# Mutating a nanobody against a TonB C-terminal domain-containing protein

The target was a TonB C-terminal domain-containing protein from Lewinellaceae.

Target sequence: MRSLFYVLFTFFIASLSLFGQTDPILEEVDQMPLYKAVCGDGEDPKFCADRAMLQYVYSSIVYPKQAVAKEAEGMVVISFVVEKNGMISNPTIYRDQVGYGAGEEVLRIVRAMNDNNPSWKPGIHEGKPVRVEYKLPVKFKLS

Starting nanobody, numbered sequentially: EVQLVESGGGVVQPGGSLRLSCVASRITSSLLSMAWYRQTPGNQRDWLATIFRVGVTMYADSVKGRFTVSRDNAKNTVYLQMNSLRPEDTALYYCRDEIYDYWGQGTLVTVSS

Backbone model:
Amino acid sequence: MRSLFYVLFTFFIASLSLFGQTDPILEEVDQMPLYKAVCGDGEDPKFCADRAMLQYVYSSIVYPKQAVAKEAEGMVVISFVVEKNGMISNPTIYRDQVGYGAGEEVLRIVRAMNDNNPSWKPGIHEGKPVRVEYKLPVKFKLS
Amino acid sequence: EVQLVESGGGVVQPGGSLRLSCVASRITSSLLSMAWYRQTPGNQRDWLATIFRVGVTMYADSVKGRFTVSRDNAKNTVYLQMNSLRPEDTALYYCRDEIYDYWGQGTLVTVSS
């Protein structure tokens, strides 16, 4: 098993193991993580959670002045991990079609999700809370 | 991996209507944000509309009020209803997965008398 690929991959795993937290990060699970929301009786919890999450994001965004000046529009996608306790970790810009600070603005909003309390119900796989990678799309449109 | 297949293009007179379909070959969480674009020869692809899995929609000003995007999650299908078509709407129409940047092959819409 000692290919060059395995050596490089083992180095990254060994670095993570020095922190002692090596549970796998899954992408598709039995129940995906849900943004916490107060939902009506009988309302679809996925629909309610997605709406609340989008409302938080879009009400929080400040369109960067430089992006407005350049008429820059497009999709920003932030990737992050929803942890077993519902906190998020490792937010990163997965895609930024806008530039001019737009990706950083969405990062700021995503990082703020951890303020004071977990904002997410964790993903569930095989009956247990698991770590799940989540990709959040945000469309920047002028008008 | 997701493959996207558009259909429903054709030739229509000005003022007419067409409904485009985009079928995803595989059910994945990657269908969270789907979009329609169009392209005329020699130009870049123009964004028209986006629909999220929850049904929230956004539109370009050039098509707002004339085009409606919708989806049927059970069929992994996104639709574009195009009404009051104009010759300027003649283009190759694409659907796109905006998370993973997958594109379909496109379907041609021609609006001419």
């Amino acid at each position: 098993m000692r290919s060059l690929f395995y050596v490089l991959f083992t180095f990254f795993i060994a670095s993570l193991s020095l922190f002692g937290q090596t549970d796998p990060i899954l992408e598709e699970v039995d129940q995906m993580p849900l943004y916490k929301a107060v939902c009506g009786d009988g309302e679809d919890p996925k629909f309610c959670a997605d709406r609340a999450m989008l409302q938080y994001v879009y009400s929080s965004i400040v369109y960067p002045k430089q992006a407005v000046a350049k008429e820059a529009e497009g999709m920003v996608v932030i990737s992050f991990v929803v942890e077993k306790n519902g906190m998020i970790s490792n937010p990163t810009i997965y895609r930024d079609q806008v530039g001019y600070g737009a990706g950083e603005e969405v990062l700021r909003i995503v990082r703020a999700m951890n303020d004071n309390n977990p904002s997410w119900k964790p993903g569930i796989h095989e009956g247990k809370p698991v770590r799940v990678e989540y990709k959040l799309p945000v469309k920047f449109k002028l008008s | 991996e997701v493959q996207l297949v558009e259909s429903g293009g054709g030739v229509v007179q000005p003022g007419g209507s067409l409904r485009l379909s985009c079928v995803a070959s595989r059910i994945t969480s990657s269908l969270l944000s789907m979009a329609w674009y169009r392209q005329t020869p020699g130009n870049q692809r123009d964004w028209l509309a986006t629909i999220f899995r929850v049904g929230v929609t956004m539109y370009a000003d050039s098509v707002k009020g004339r085009f409606t995007v919708s989806r049927d999650n059970a069929k992994n299908t996104v639709y574009l209803q195009m009404n009051s078509l104009r010759p300027e709407d003649t283009a190759l129409y694409y659907c796109r997965d905006e998370i993973y940047d997958y594109w379909g092959q496109g379907t041609l819409v021609t609006v001419s008398s």

All structures and binding outcomes here were predicted, and none was measured.

## Step 1: S29→G, R96→I, I99→W

In the binder's CDR1, S29 grazed the target's E27 and E28. In CDR3, R96 sat near the target's like-charged R95, while I99 rested against target V77, K135 and P137 and hydrogen-bonded to R95 through the backbone.

Predicted binding was weaker, and the starting design remained the parent. The variant could not be placed reliably. Tryptophan may have been too bulky, but the mutations were not tested separately.

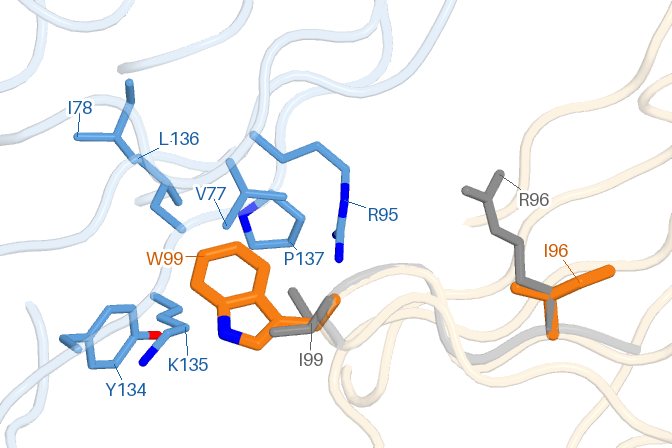
Binder I99→W and R96→I near target V77, R95 and K135, laid onto the parent's pose, with old side chains gray, new ones orange and target residues blue. Each close-up shows one of several predicted models, with close polar atoms joined by dashes; the text goes by what most predictions agree on, which may be fewer bonds.

## Step 2: R53→Y

The binder's R53, in CDR2, formed a salt bridge with D50 on a target helix.

The modelled interface improved, and this variant became the parent. Y53 lay against the target's K46 and F47, while binder T28 gained contact with target E28, and binder M58 with target Y58. An aromatic ring probably suited the phenylalanine and the lysine's hydrocarbon stem well enough to outweigh the lost salt bridge.

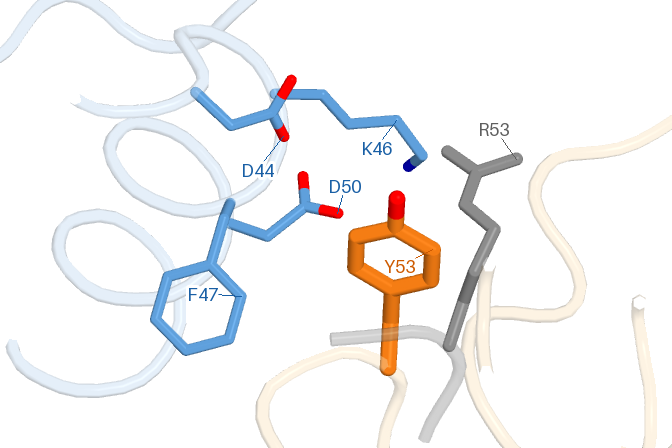
Binder R53→Y with target K46, F47 and D50.

## Step 3: D101→V

The binder's D101, in CDR3, only brushed the target's R95.

Predicted affinity decreased sharply, so the parent was kept. No dependable pose emerged. So light a contact hardly explains the loss, though the aspartate may have supported the loop or offset nearby positive charge.

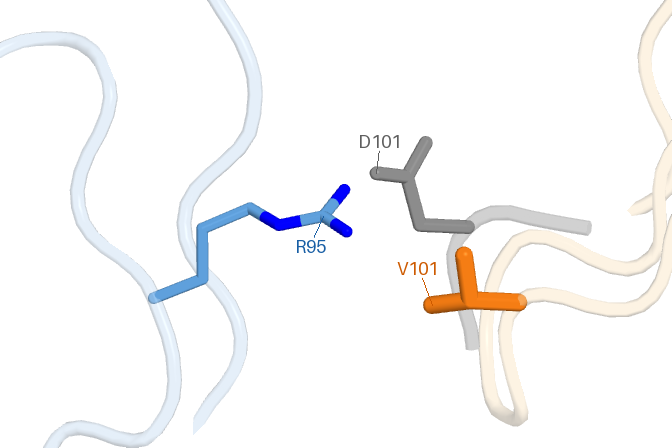
Binder D101→V beside target R95.

## Step 4: Y53→G

The parent's Y53 leaned on the target's K46 and F47.

Glycine was predicted to impair binding severely and was dropped. The model found no convincing placement, plausibly because glycine offers no side chain to cover this patch and makes a loop more flexible.

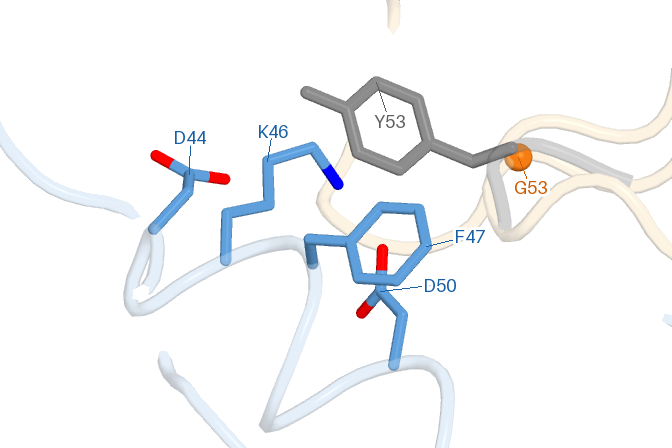
Binder Y53→G near target K46 and F47, laid onto the parent's pose.

## Step 5: L32→N, Y53→F, Y100→G

The binder's L32, in CDR1, touched target D50 and P137. Its Y53 met target K46 and F47, and its Y100, in CDR3, lay along target K135.

Predicted binding was much weaker, leaving the parent unchanged. The pose was uncertain. Losing nonpolar surface at binder positions 32 and 100 may have contributed, but no single mutation could be blamed.

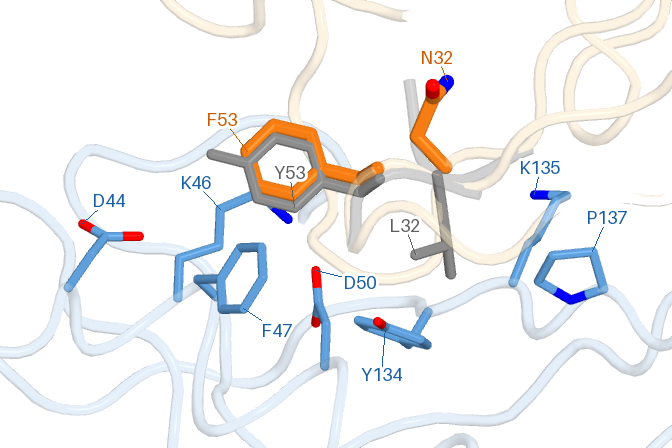
Binder Y53→F and L32→N near target F47, D50 and P137, laid onto the parent's pose.

## Step 6: T28→K, I99→T

The binder's T28, in CDR1, contacted the target's E28. Binder I99 touched target K135 and P137 and made the backbone hydrogen bond to R95.

The pair was predicted to boost binding greatly, and both were carried forward. K28 still met target E28, and T99 kept its contacts with K135 and P137, although the hydrogen bond was not seen. Lysine may complement the acidic target loop, and threonine keeps isoleucine's branched shape in less space. The contacts alone did not explain so large a gain or show which mutation supplied it.

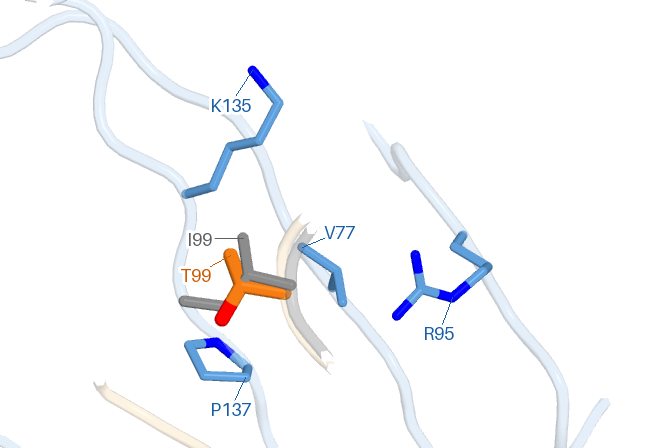
Binder I99→T among target V77, R95, K135 and P137.

## Step 7: Y53→P, E98→V, D101→E

In the binder's CDR3, E98 touched target M75, formed a backbone hydrogen bond to R95 and made a salt bridge with K139. Binder D101 skimmed target R95, and Y53 covered target K46 and F47.

The modelled interface deteriorated badly, and the parent stayed. No trustworthy complex was obtained. Valine cannot form a salt bridge and proline lacks an aromatic ring, so either loss could have mattered.

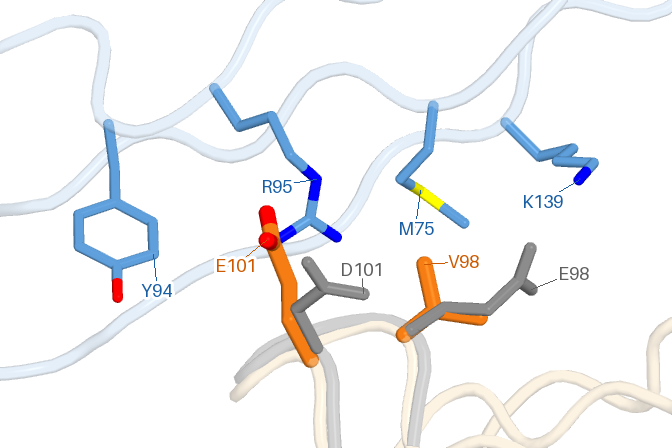
Binder E98→V and D101→E near target M75, R95 and K139, laid onto the parent's pose.

## Step 8: Y53→F, Y59→F, Y100→W

Binder Y53 sat against target K46 and F47, and Y100 against target K135. The binder's Y59, in CDR2, had only glancing contact with target K141.

Predicted affinity decreased, and the mutations were discarded. All three new rings kept the old contacts, and F53 also reached target D50. The contacts therefore offered no clear explanation, though each substitution removed a hydroxyl group that may have suited these charged surroundings.

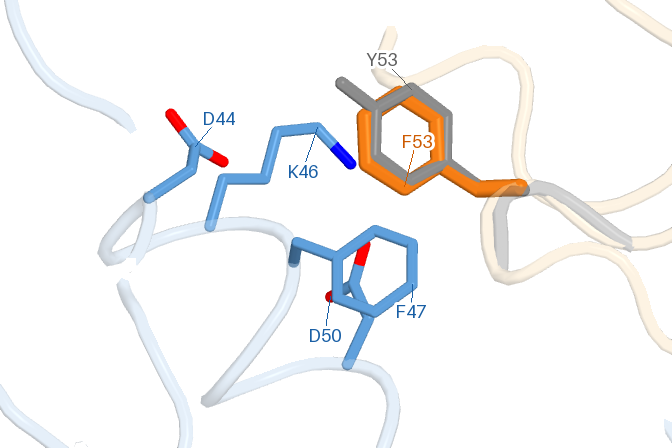
Binder Y53→F with target K46, F47 and D50.

## Step 9: Y53→R, V54→F, Y100→F

The binder's V54, in CDR2, nestled against helix residues F47, D50 and R51 of the target. Binder Y53 touched target K46 and F47, and Y100 touched target K135.

This combination was predicted to diminish binding greatly and was not kept. The nanobody shifted: R53 now met target M32, F54 met K46, and F100 met Y94 and K135. Binder L32 lost target D50 and P137, and framework residue W47 lost target K141. Phenylalanine may have been too large for the valine's place.

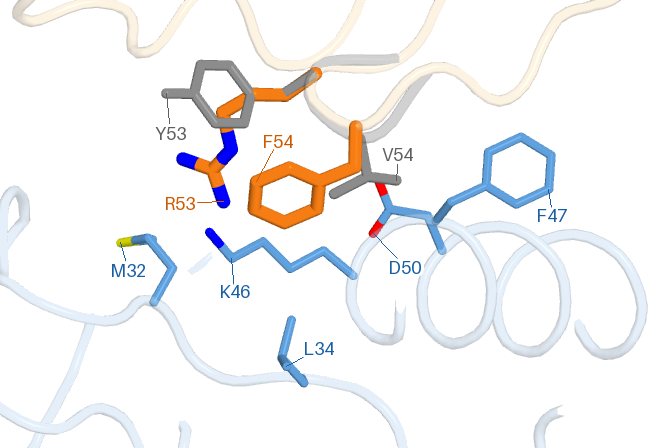
Binder V54→F and Y53→R near target M32, K46 and F47, with the old binder laid onto the new pose.

## Step 10: R96→I, T99→N

Binder R96 lay close to the target's positive R95, and T99 rested on target K135 and P137.

Predicted binding was weaker, so the parent stood. I96 made no lasting contact, and N99 retained only target P137. Binder S30, L32 and E98 gained contacts with target Y134, L54 and P137, respectively, but L32 lost P137 and E98 lost its backbone hydrogen bond to R95. Any relief from charge repulsion was apparently outweighed by this rearrangement.

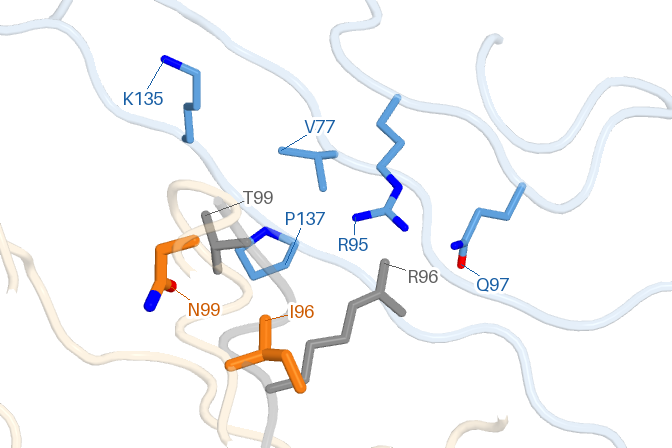
Binder T99→N and R96→I with target R95, K135 and P137.

## Step 11: V54→Y, M58→W, T99→Y

Binder V54 touched target F47, D50 and R51. M58, also in CDR2, lay against target K139, and binder T99 against target K135 and P137.

Predicted affinity decreased steeply, and the parent was retained. The variant had no credible pose. Three larger aromatic side chains may have crowded an already close fit.

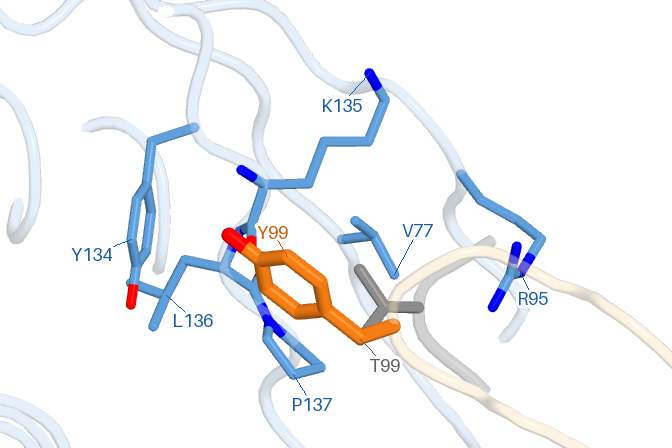
Binder T99→Y near target V77, R95, K135 and P137, laid onto the parent's pose.

## Step 12: L32→I, Y53→R, E98→D

Binder L32 contacted the target's D50, M53 and P137, and binder Y53 the target's K46 and F47. Binder E98 engaged target M75, R95 and K139.

The modelled interface deteriorated greatly, and none of the three was kept. Placement was unreliable. Arginine undid the favorable mutation of step 2, and the shorter aspartate may have struggled to reach target K139.

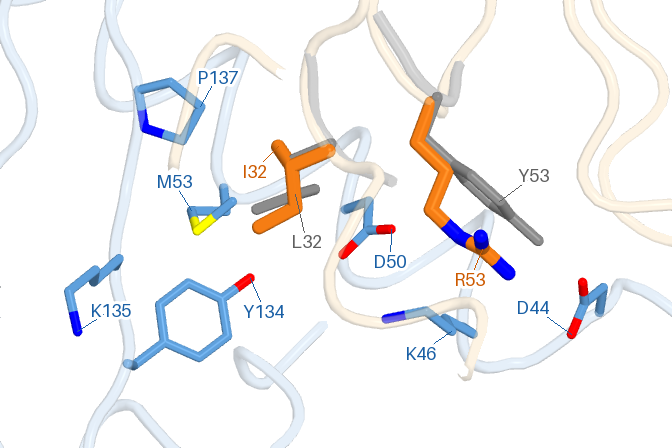
Binder L32→I and Y53→R with target K46, D50, M53 and P137.

## Step 13: Y53→G

Binder Y53 still lay against target K46 and F47, now in a parent carrying K28 and T99.

Predicted binding was far weaker, and tyrosine stayed. G53 held no consistent contact, and binder L32 lost target P137. Together with step 4, this suggested that the ring helped seat the neighboring loop as well as its own.

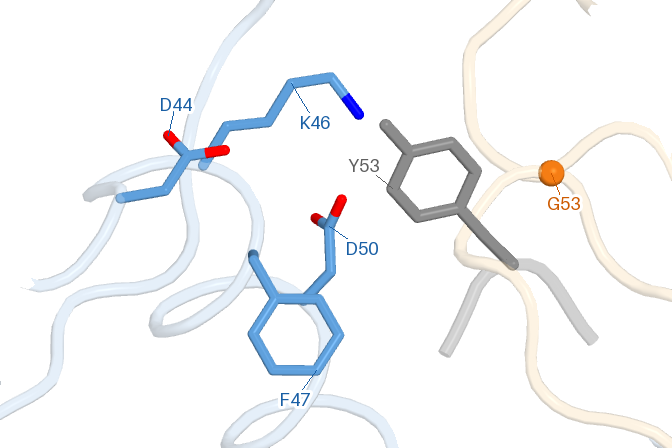
Binder Y53→G with target K46, F47 and D50.

## Step 14: V54→N, E98→F, T99→Y

Binder V54 met target F47, D50 and R51, and T99 met target K135 and P137. Binder E98 touched target M75, hydrogen-bonded to R95 and paired with K139.

The set was predicted to impair binding heavily and was rejected. No pose could be trusted. Possible causes included the missing salt bridge, adjacent bulky rings in CDR3 and a polar amide beside target F47.

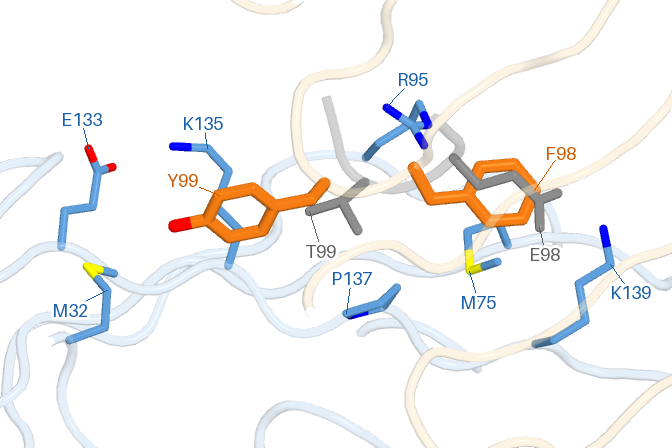
Binder T99→Y and E98→F near target M75, R95, P137 and K139, laid onto the parent's pose.

## Step 15: S30→R, Y59→D, Y100→N

The binder's S30, in CDR1, grazed target K46, and its Y59 grazed target K141. Binder Y100 lay along target K135.

Predicted affinity increased, and all three were carried forward. R30 pressed against target K46 and formed a salt bridge with D50, which binder L32 no longer touched. D59 remained marginally in contact with target K141, while N100 brushed target Y94, R95 and K135. The salt bridge was a plausible source of the gain, although R30 was never tested alone.

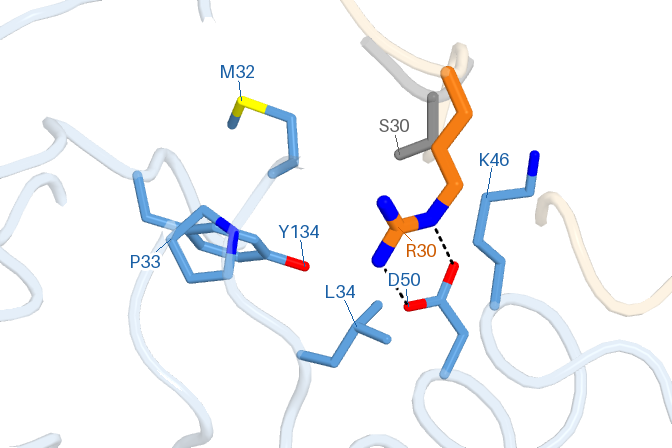
Binder S30→R with target K46, D50 and Y134.

## What the predictions favor

The best design came from step 15 and combined T28→K, S30→R, R53→Y, Y59→D, I99→T and Y100→N. Its predicted binding was much stronger than that of the starting nanobody, and its interface was modelled with confidence.

Final sequence: EVQLVESGGGVVQPGGSLRLSCVASRIKSRLLSMAWYRQTPGNQRDWLATIFYVGVTMDADSVKGRFTVSRDNAKNTVYLQMNSLRPEDTALYYCRDETNDYWGQGTLVTVSS

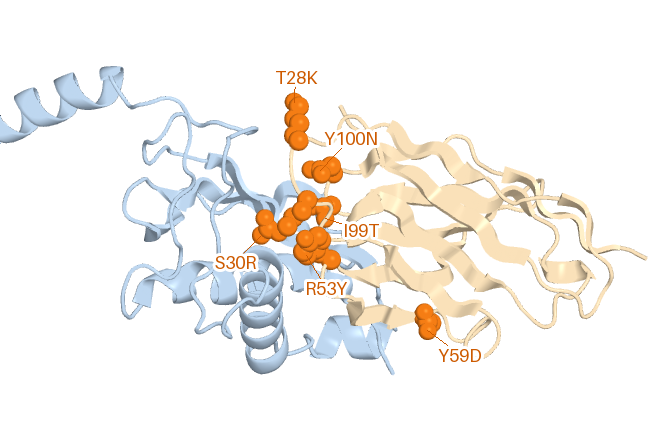
The final complex, with the target pale blue, the binder pale orange and side chains that differ from the start as orange spheres.

At the target's helical patch around K46, F47 and D50, the predictions favored tyrosine at binder position 53 beside a compact valine at 54. Arginine at binder position 30 could then pair with target D50.

Along the target's strands, the best design used L32 against Y134 and P137, a small branched T99 against K135 and P137, and E98 for a salt bridge with K139. Both E98 and T99 made backbone hydrogen bonds to target R95. Binder F52 and M58, with framework W47, also covered target K139. At the edges, binder K28 met target E28 and binder D61 paired with target K141.

Glycine at binder position 53 and valine at 101 were the clearest things to avoid, since each greatly weakened predicted binding alone. Aromatic rings at 54 or 99 and replacements of L32, R96 or E98 also fared poorly in the predictions, though only in combination with other mutations.